Interviewer: The target is a DUF6673 family protein from Filifactor alocis.

Its sequence is: MAQFKRRNNVLDLDFDGVLFTVDPTKKEFLNAVNNFRKKAVEMQDLSDSEDFAKSFESALKGLVGCIDEMLGENAAKKIFGDSEINLFDCLDVIEYVMNSLQEFNAEKSKKYNIARVAR

The starting minibinder is: NEEDEESEEEELAEKLKDYLIEKGDKIVEELEDSDDEEKKELVKAYKKAKKNPSKSIAVYLRLYLLLTFLAIRAV

In silico complex, binder last:
């Protein structure tokens, strides 16, 4: 019983030694995910002839903002340090967070199903 | 150097498009059989963009980000 509670609502993330602990049920995190969705929807109105440099810069700013909203202020700078922030690294961070969330939610469902079976 | 910058941008665009397509295909596998109208529309838009690859990375990034968000929301 106690072991499960210690892992409840905690998402532990490790970016090459830079550690974050996130509660995916917190208002701030849920707002960040919703803002991520809103920004993606707003970007659907962009023309397919948009300049590459502008698209790249906009995407980079958007992903950095998303990382900071999900993981905390300046999270992207903490993860990347003095390194130049590039779009691929931001996408990898987002994927890592999203995969971790999916695994977290799947483990909750699995624990619930196991408890149900054990009755 | 302007020419170096254009060549780097073109290489980055190609790599990013390939990256987004690879990731988008995996997410589509998870969402393709969904009854959710929003997921269905995004899968359809993603497949349309993939058939007509655009120089605009923003299209692929928008679709990838939306697909990623909906994959999380599905749980």
């Amino acid at each position: 019983m106690a072991q499960f509670k210690r892992r409840n609502n905690v998402l532990d993330l490790d970016f090459d030694g830079v550690l974050f602990t996130v509660d995916p049920t917190k208002k701030e995190f849920l707002n960040a995910v919703n803002n991520f969705r809103k920004k993606a929807v707003e970007m659907q109105d962009l023309s397919d002839s948009e300049d590459f440099a502008k698209s790249f810069e906009s995407a980079l700013k958007g992903l950095v903002g998303c990382i900071d909203e999900m993981l905390g202020e300046n999270a992207a700078k903490k993860i990347f340090g003095d390194s130049e922030i590039n779009l691929f690294d931001c996408l990898d961070v987002i994927e890592y967070v999203m995969n971790s969330l999916q695994e977290f939610n799947a483990e909750k469902s699995k624990k619930y199903n196991i408890a149900r079976v054990a009755r | 150097n302007e020419e170096d910058e254009e060549s780097e941008e073109e290489e980055l665009a190609e790599k990013l498009k390939d990256y987004l397509i690879e990731k988008g295909d995996k997410i589509v596998e998870e969402l393709e059989d969904s009854d959710d109208e929003e997921k269905k529309e995004l899968v359809k838009a993603y497949k349309k963009a993939k058939k007509n690859p655009s120089k605009s990375i923003a299209v692929y990034l928008r679709l990838y980000l939306l697909l990623t968000f909906l994959a999380i929301r599905a749980v």

Designer: All structures and mutation effects here are inferred from computer predictions rather than measured.

Interviewer: The first design mutates the binder's third helix with R62M, T68L, F69Y and R73L. What happens?

Designer: The modelled interface improves greatly, and this becomes the running best. Arg62 lay against the target's Met43 and Gln44, whereas Met62 meets Val41 and Gln44. Position 68 moves from the target's Met98 to Glu95. Tyr69 keeps the phenylalanine's place against Val33, Phe36 and Arg37, and position 73 has no steady partner before or after. Shedding charge beside a largely hydrophobic surface may help, but no single mutation can take the credit.

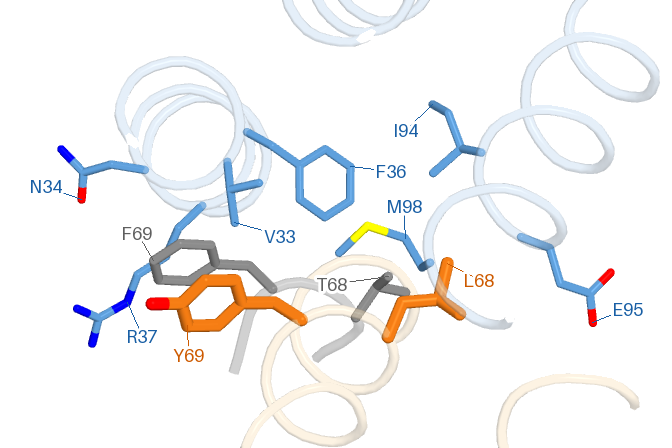
F69Y and T68L near the target's Val33, Phe36, Arg37, Glu95 and Met98, with old side chains gray, new ones orange and target residues blue. Throughout, dashed lines are the polar contacts of just the one model drawn; the text counts only contacts that most of the models share.

Interviewer: What about adding K15S, Y19F, Y69V and A74G?

Designer: That ranks far lower, with no reliable placement of the binder. Tyr19, on the first helix, rests against the target's Phe88 and Leu91 and hydrogen-bonds to Asp92, and phenylalanine lacks its hydroxyl. Valine has much less reach than Tyr69. These seem likelier causes than changing Lys15 and Ala74, which only graze the target.

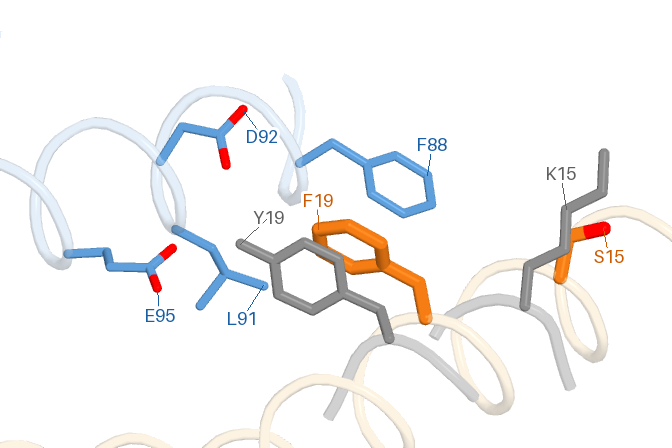
Y19F and K15S beside the target's Phe88, Leu91 and Asp92.

Interviewer: And Y19K with E38D?

Designer: Predicted affinity falls sharply, and the model cannot settle on a complex. The binder's Glu38, on the second helix, has no steady target contact in the running best, so suspicion falls on Y19K. Lysine could in principle pair with the target's Asp92, but offers no ring to cover Phe88 and Leu91.

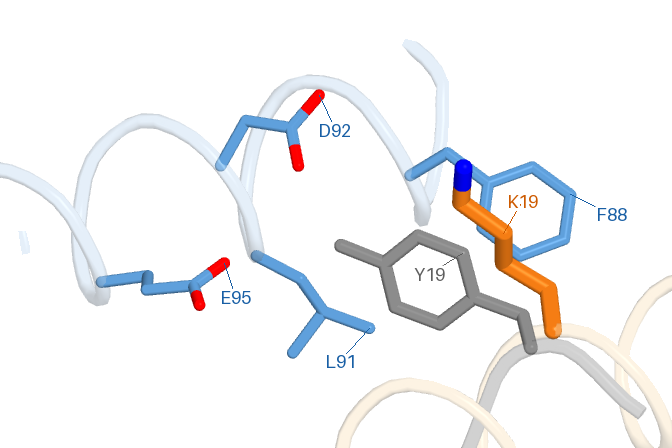
Y19K with the target's Phe88, Leu91, Asp92 and Glu95.

Interviewer: How does the binder take E9Q and I72R?

Designer: The pair is predicted to be tolerated, with no real gain, so the running best stays. Gln9 touches the target's Phe52 as the glutamate did. Ile72 lay against Met98, Leu101 and Gln102, with a backbone hydrogen bond to Asn105. Arginine gives up Leu101 and Asn105 but hydrogen-bonds to Asn99, which suggests that this site does not require a hydrophobic side chain.

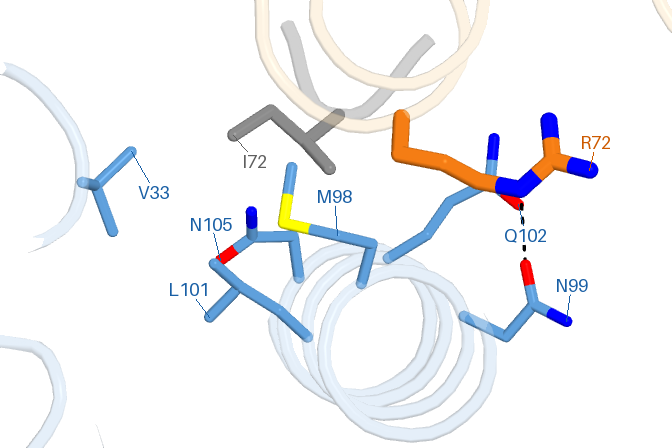
I72R among the target's Met98, Asn99, Leu101, Gln102 and Asn105.

Interviewer: Suppose the mutations are L20Q, S56L, L65A and L68R.

Designer: The binder is far less likely to bind, by the model, and has no dependable position. Leu65 normally nestles among the target's Phe36, Ala40, Met43 and Leu63, where alanine would probably leave a cavity. Arginine at 68 might seem to suit the target's Glu95, but any benefit is not apparent. Leu20, which brushes Leu91, and the loop residue Ser56, against Ser47, also change, so the cause is uncertain.

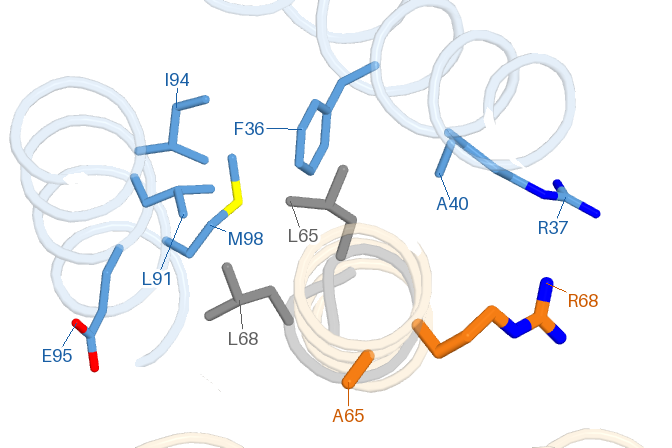
L65A and L68R near the target's Phe36, Ala40, Glu95 and Met98.

Interviewer: What do A58T and L68I do?

Designer: The modelled interface deteriorates badly, and the binder shifts on the target. Ala58 sat against the target's Leu46 and Ser47, while Thr58 meets Met43, and position 68 swaps Glu95 for Met98. The binder's Leu12 loses Phe52 and its Leu65 loses Ala40, though Leu20 and Leu61 gain contacts. Both new side chains branch close to the backbone, which may be awkward in a closely fitted helix.

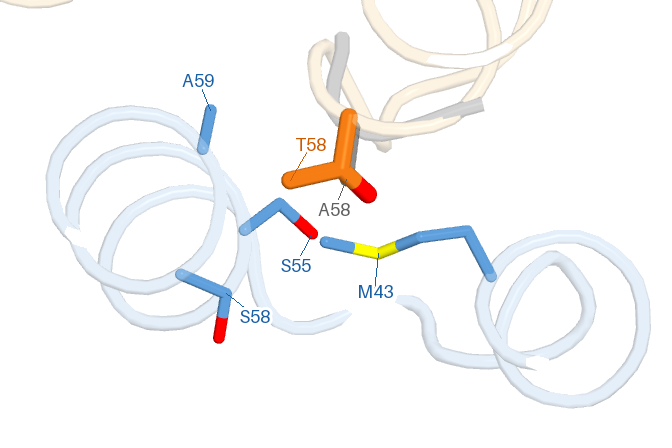
A58T near the target's Met43, Ser55, Ser58 and Ala59, with the old binder laid onto the new pose.

Interviewer: Where does L12D with Y69I lead?

Designer: To a much lower rank, without a credible bound arrangement. The binder's Leu12 sits among the target's Phe52, Phe56 and Phe88, and burying an aspartate among aromatic rings should be costly. Isoleucine at 69 stays hydrophobic but lacks the flat ring that lies along Val33, Phe36 and Arg37. Either could account for the result.

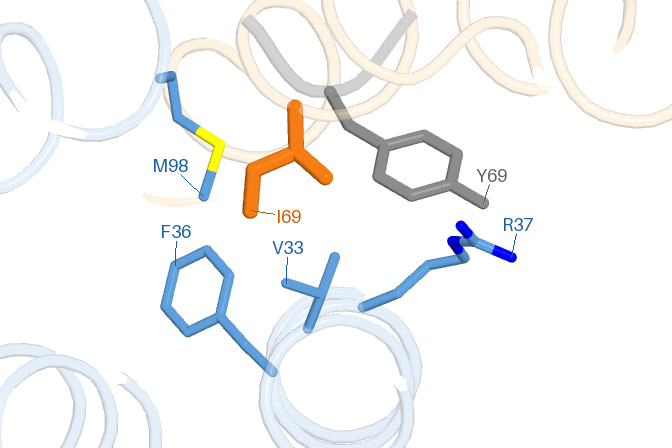
Y69I facing the target's Val33, Phe36 and Arg37.

Interviewer: How about K15E and A71Y?

Designer: Predicted affinity is about level, and the running best is unchanged. Glu15 leans on the target's Phe88, which lysine only skimmed. Tyr71 lies against Gln102 in place of the backbone hydrogen bond from Ala71, and the binder's Glu30 also loses its bond to Gln102. The gains and losses may simply cancel.

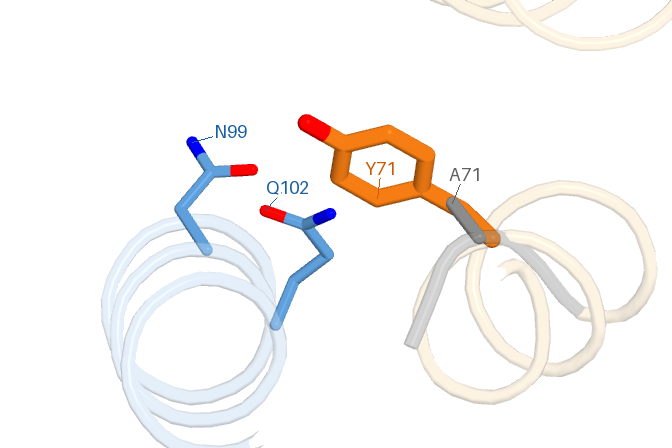
A71Y next to the target's Asn99 and Gln102.

Interviewer: What follows from E9W, L12F, Y19V and L66W?

Designer: They are predicted to be highly damaging, leaving the binder's placement unresolved. Larger rings replace Glu9 by the target's Phe52, Leu12 in the phenylalanine cluster, and Leu66 against Ala40 and Val41, and may crowd those sites. Valine at 19 also removes the ring and hydroxyl that engage Phe88, Leu91 and Asp92.

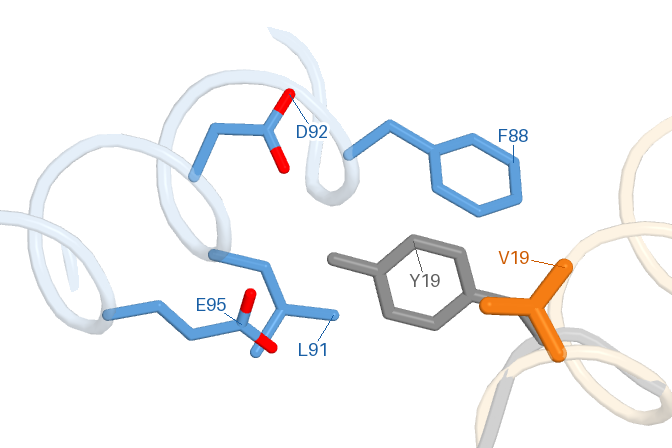
Y19V opposite the target's Phe88, Leu91 and Asp92.

Interviewer: And L65I, L66A, L68V and Y69I together?

Designer: The design ranks far lower, and no trustworthy complex emerges. All of these remain nonpolar, but they reshape the third helix where it meets the target's Phe36, Ala40, Val41 and Glu95. Isoleucine and valine also favor helices less than leucine does. I infer that this face needs the proper shapes as well as hydrophobicity.

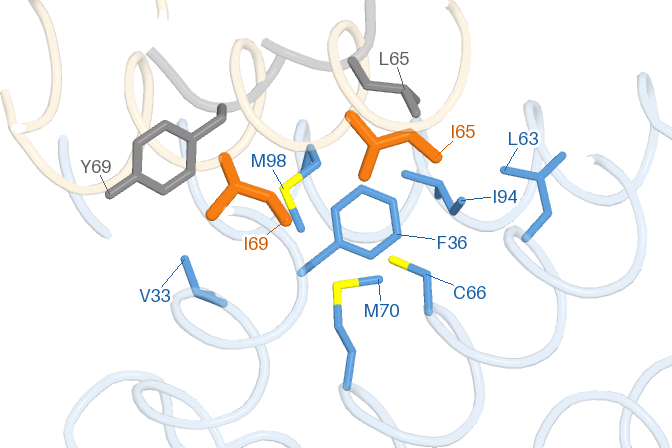
L65I and Y69I near the target's Val33, Phe36, Leu63 and Met98.

Interviewer: What is the outcome of L12K, L16M, Y19M and E30K?

Designer: Predicted affinity drops steeply, and the docking becomes uncertain. Lys12 would bring charge into the target's phenylalanine cluster. Methionine is a mild substitute for Leu16 against Leu87 and Phe88, but at 19 it cannot reproduce tyrosine's hydrogen bond to Asp92. Glu30, bonded to the target's Gln102, is replaced too, and these effects cannot be separated.

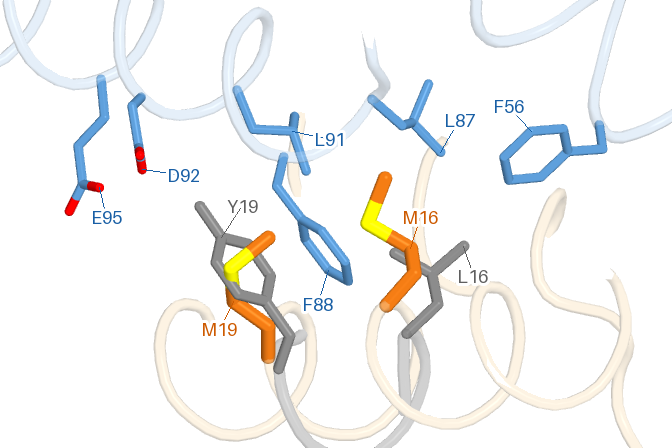
L16M and Y19M beside the target's Leu87, Phe88, Leu91 and Asp92.

Interviewer: What about E30R with I72G?

Designer: The modelled interface improves, making this the running best. Arg30 gives up the hydrogen bond to the target's Gln102 and just brushes Asn99. Gly72 loses isoleucine's side-chain contacts with Met98, Leu101 and Gln102, but keeps its bond to Asn105 and forms a backbone-to-backbone hydrogen bond with Gln102, while Ala71 loses its own bond there. Glycine may let the end of the helix sit closer, although neither mutation is tested alone.

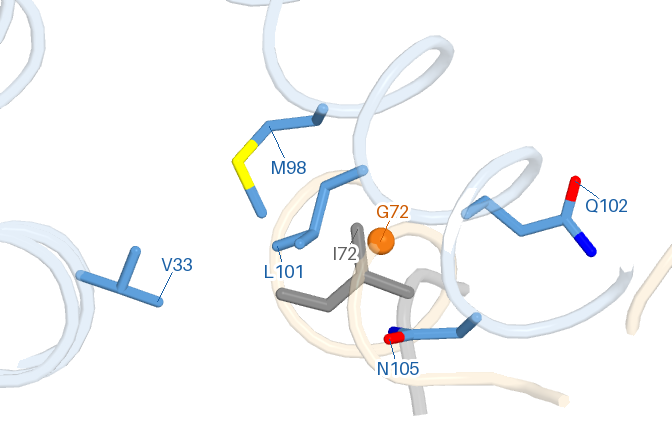
I72G by the target's Met98, Leu101, Gln102 and Asn105.

Interviewer: Building on that, how do K15Y and L66I fare?

Designer: That design ranks lower and is dropped. Tyr15 rests on the target's Phe88, as Lys15 now does, but Ile66 only grazes Ala40 and Val41, which leucine covered. The looser fit at 66 is the more plausible cause, even though the binder's Ser56 regains contact with Ser47.

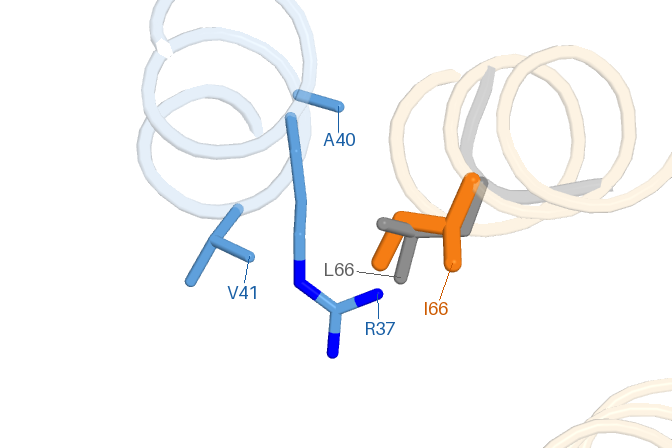
L66I against the target's Arg37, Ala40 and Val41.

Interviewer: And L12A, Y19R, L61V and L66I?

Designer: By the model, binding is much less likely, and no convincing pose appears. Ala12 would leave space among the target's phenylalanines, and Val61 has less reach than the leucine touching Met43. Arg19 could complement Asp92 in charge, but may fit Phe88 and Leu91 poorly. L66I was already part of a lower-ranked design.

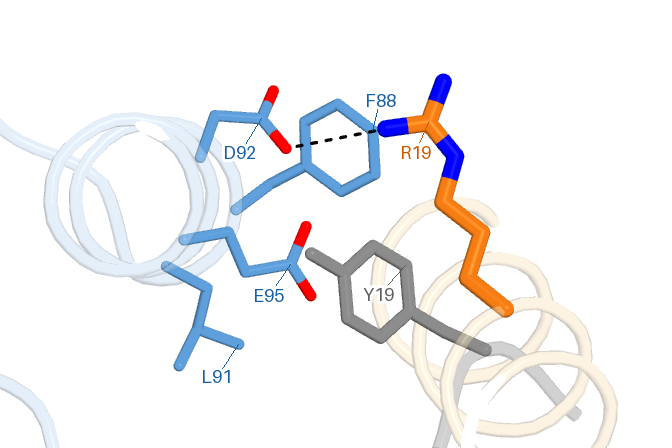
Y19R near the target's Phe88, Leu91, Asp92 and Glu95.

Interviewer: What happens with K15R and E37P?

Designer: They are predicted to be tolerated, ranking about the same, and are not carried forward. Arg15 lies against the target's Phe88 much as lysine does, probably through the nonpolar part of its chain. Binder position 37 makes no steady target contact with either residue, which may be why even a proline in the second helix has little effect.

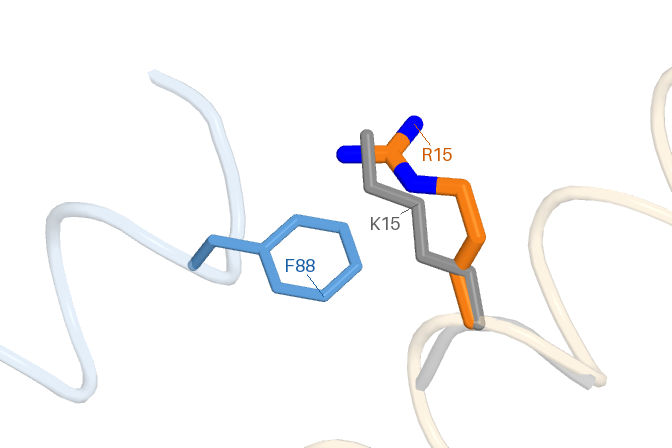
K15R alongside the target's Phe88.

Interviewer: How does the combination of K15E, P53G, M62K and A71R do?

Designer: The modelled interface deteriorates, so the running best holds. Met62 spans the target's Ala40, Val41 and Gln44, whereas lysine keeps only Val41, and the binder's Leu66 loses Val41. Glu15 retains Phe88, Arg71 leans more fully on Gln102, and loop position 53 stays clear of the target. M62K is my main suspect, since the earlier replacement of Arg62 accompanied an improvement, but neither design isolates this position.

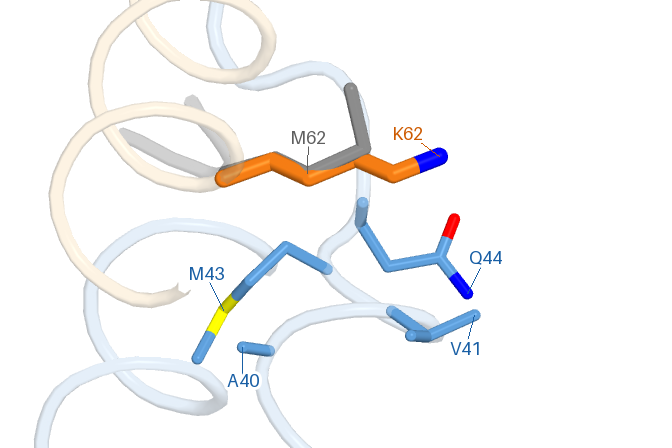
M62K with the target's Ala40, Val41, Met43 and Gln44.

Interviewer: And E9S, I57V, G72L and L73P?

Designer: Predicted affinity falls a long way. Ser9 keeps only a light touch on the target's Phe52, while Val57 engages it more than isoleucine did. Leu72 contacts Met98, Leu101 and Gln102 but loses glycine's backbone bonds to Gln102 and Asn105. Pro73 meets Asn105, near which Leu73 sat loosely, and may distort the helix end. The lost bonds are a possible cause, though the other mutations may contribute.

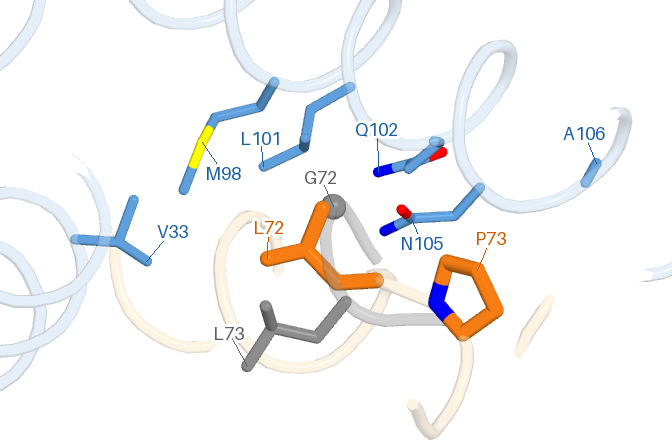
G72L and L73P near the target's Met98, Leu101, Gln102 and Asn105.

Interviewer: Which design is best overall?

Designer: The one carrying E30R, R62M, T68L, F69Y, I72G and R73L. It ranks far higher than the start, with a confidently predicted interface.

Its sequence is: NEEDEESEEEELAEKLKDYLIEKGDKIVERLEDSDDEEKKELVKAYKKAKKNPSKSIAVYLMLYLLLLYLAGLAV

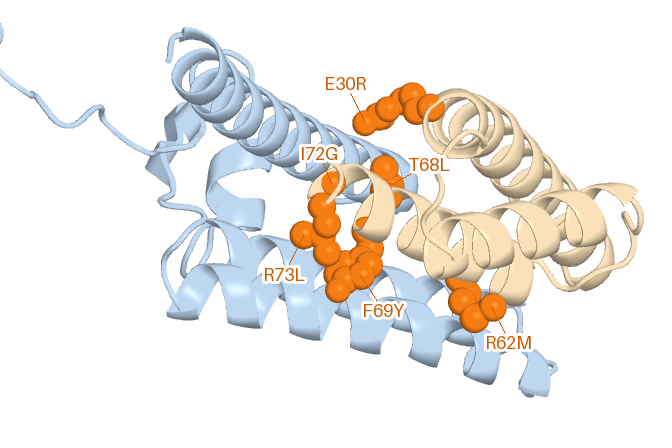
The whole final complex, with the target pale blue, the binder pale orange and side chains that differ from the start as orange spheres.

Interviewer: What does this target want from a binder?

Designer: The predictions favor a well-fitted hydrophobic face built from the first and third helices. On the first, Leu12 and Leu16 cover the target's patch of Phe52, Phe56, Leu87 and Phe88. Tyr19 offers a ring to Phe88 and Leu91 and a hydrogen bond to Asp92, and Lys23 forms a salt bridge with Glu95.

On the third helix, they favor small Ala58, then Leu61, Met62, Leu65 and Leu66 along the target's surface from Phe36 to Gln44. Tyr64 meets Leu91, Leu68 meets Glu95, and aromatic Tyr69 covers Val33, Phe36 and Arg37. Gly72, introduced with Arg30, bonds through its backbone to Gln102 and Asn105. Binder positions 15 and 37 appear more forgiving.

Every design replacing Leu12, Tyr19, Leu65, Leu68 or Tyr69 ranks far lower, although always with other mutations present. The predictions argue against charge at 12 or 62, side chains that branch near the backbone in the middle of the third helix, and proline at 73 combined with bulk at 72.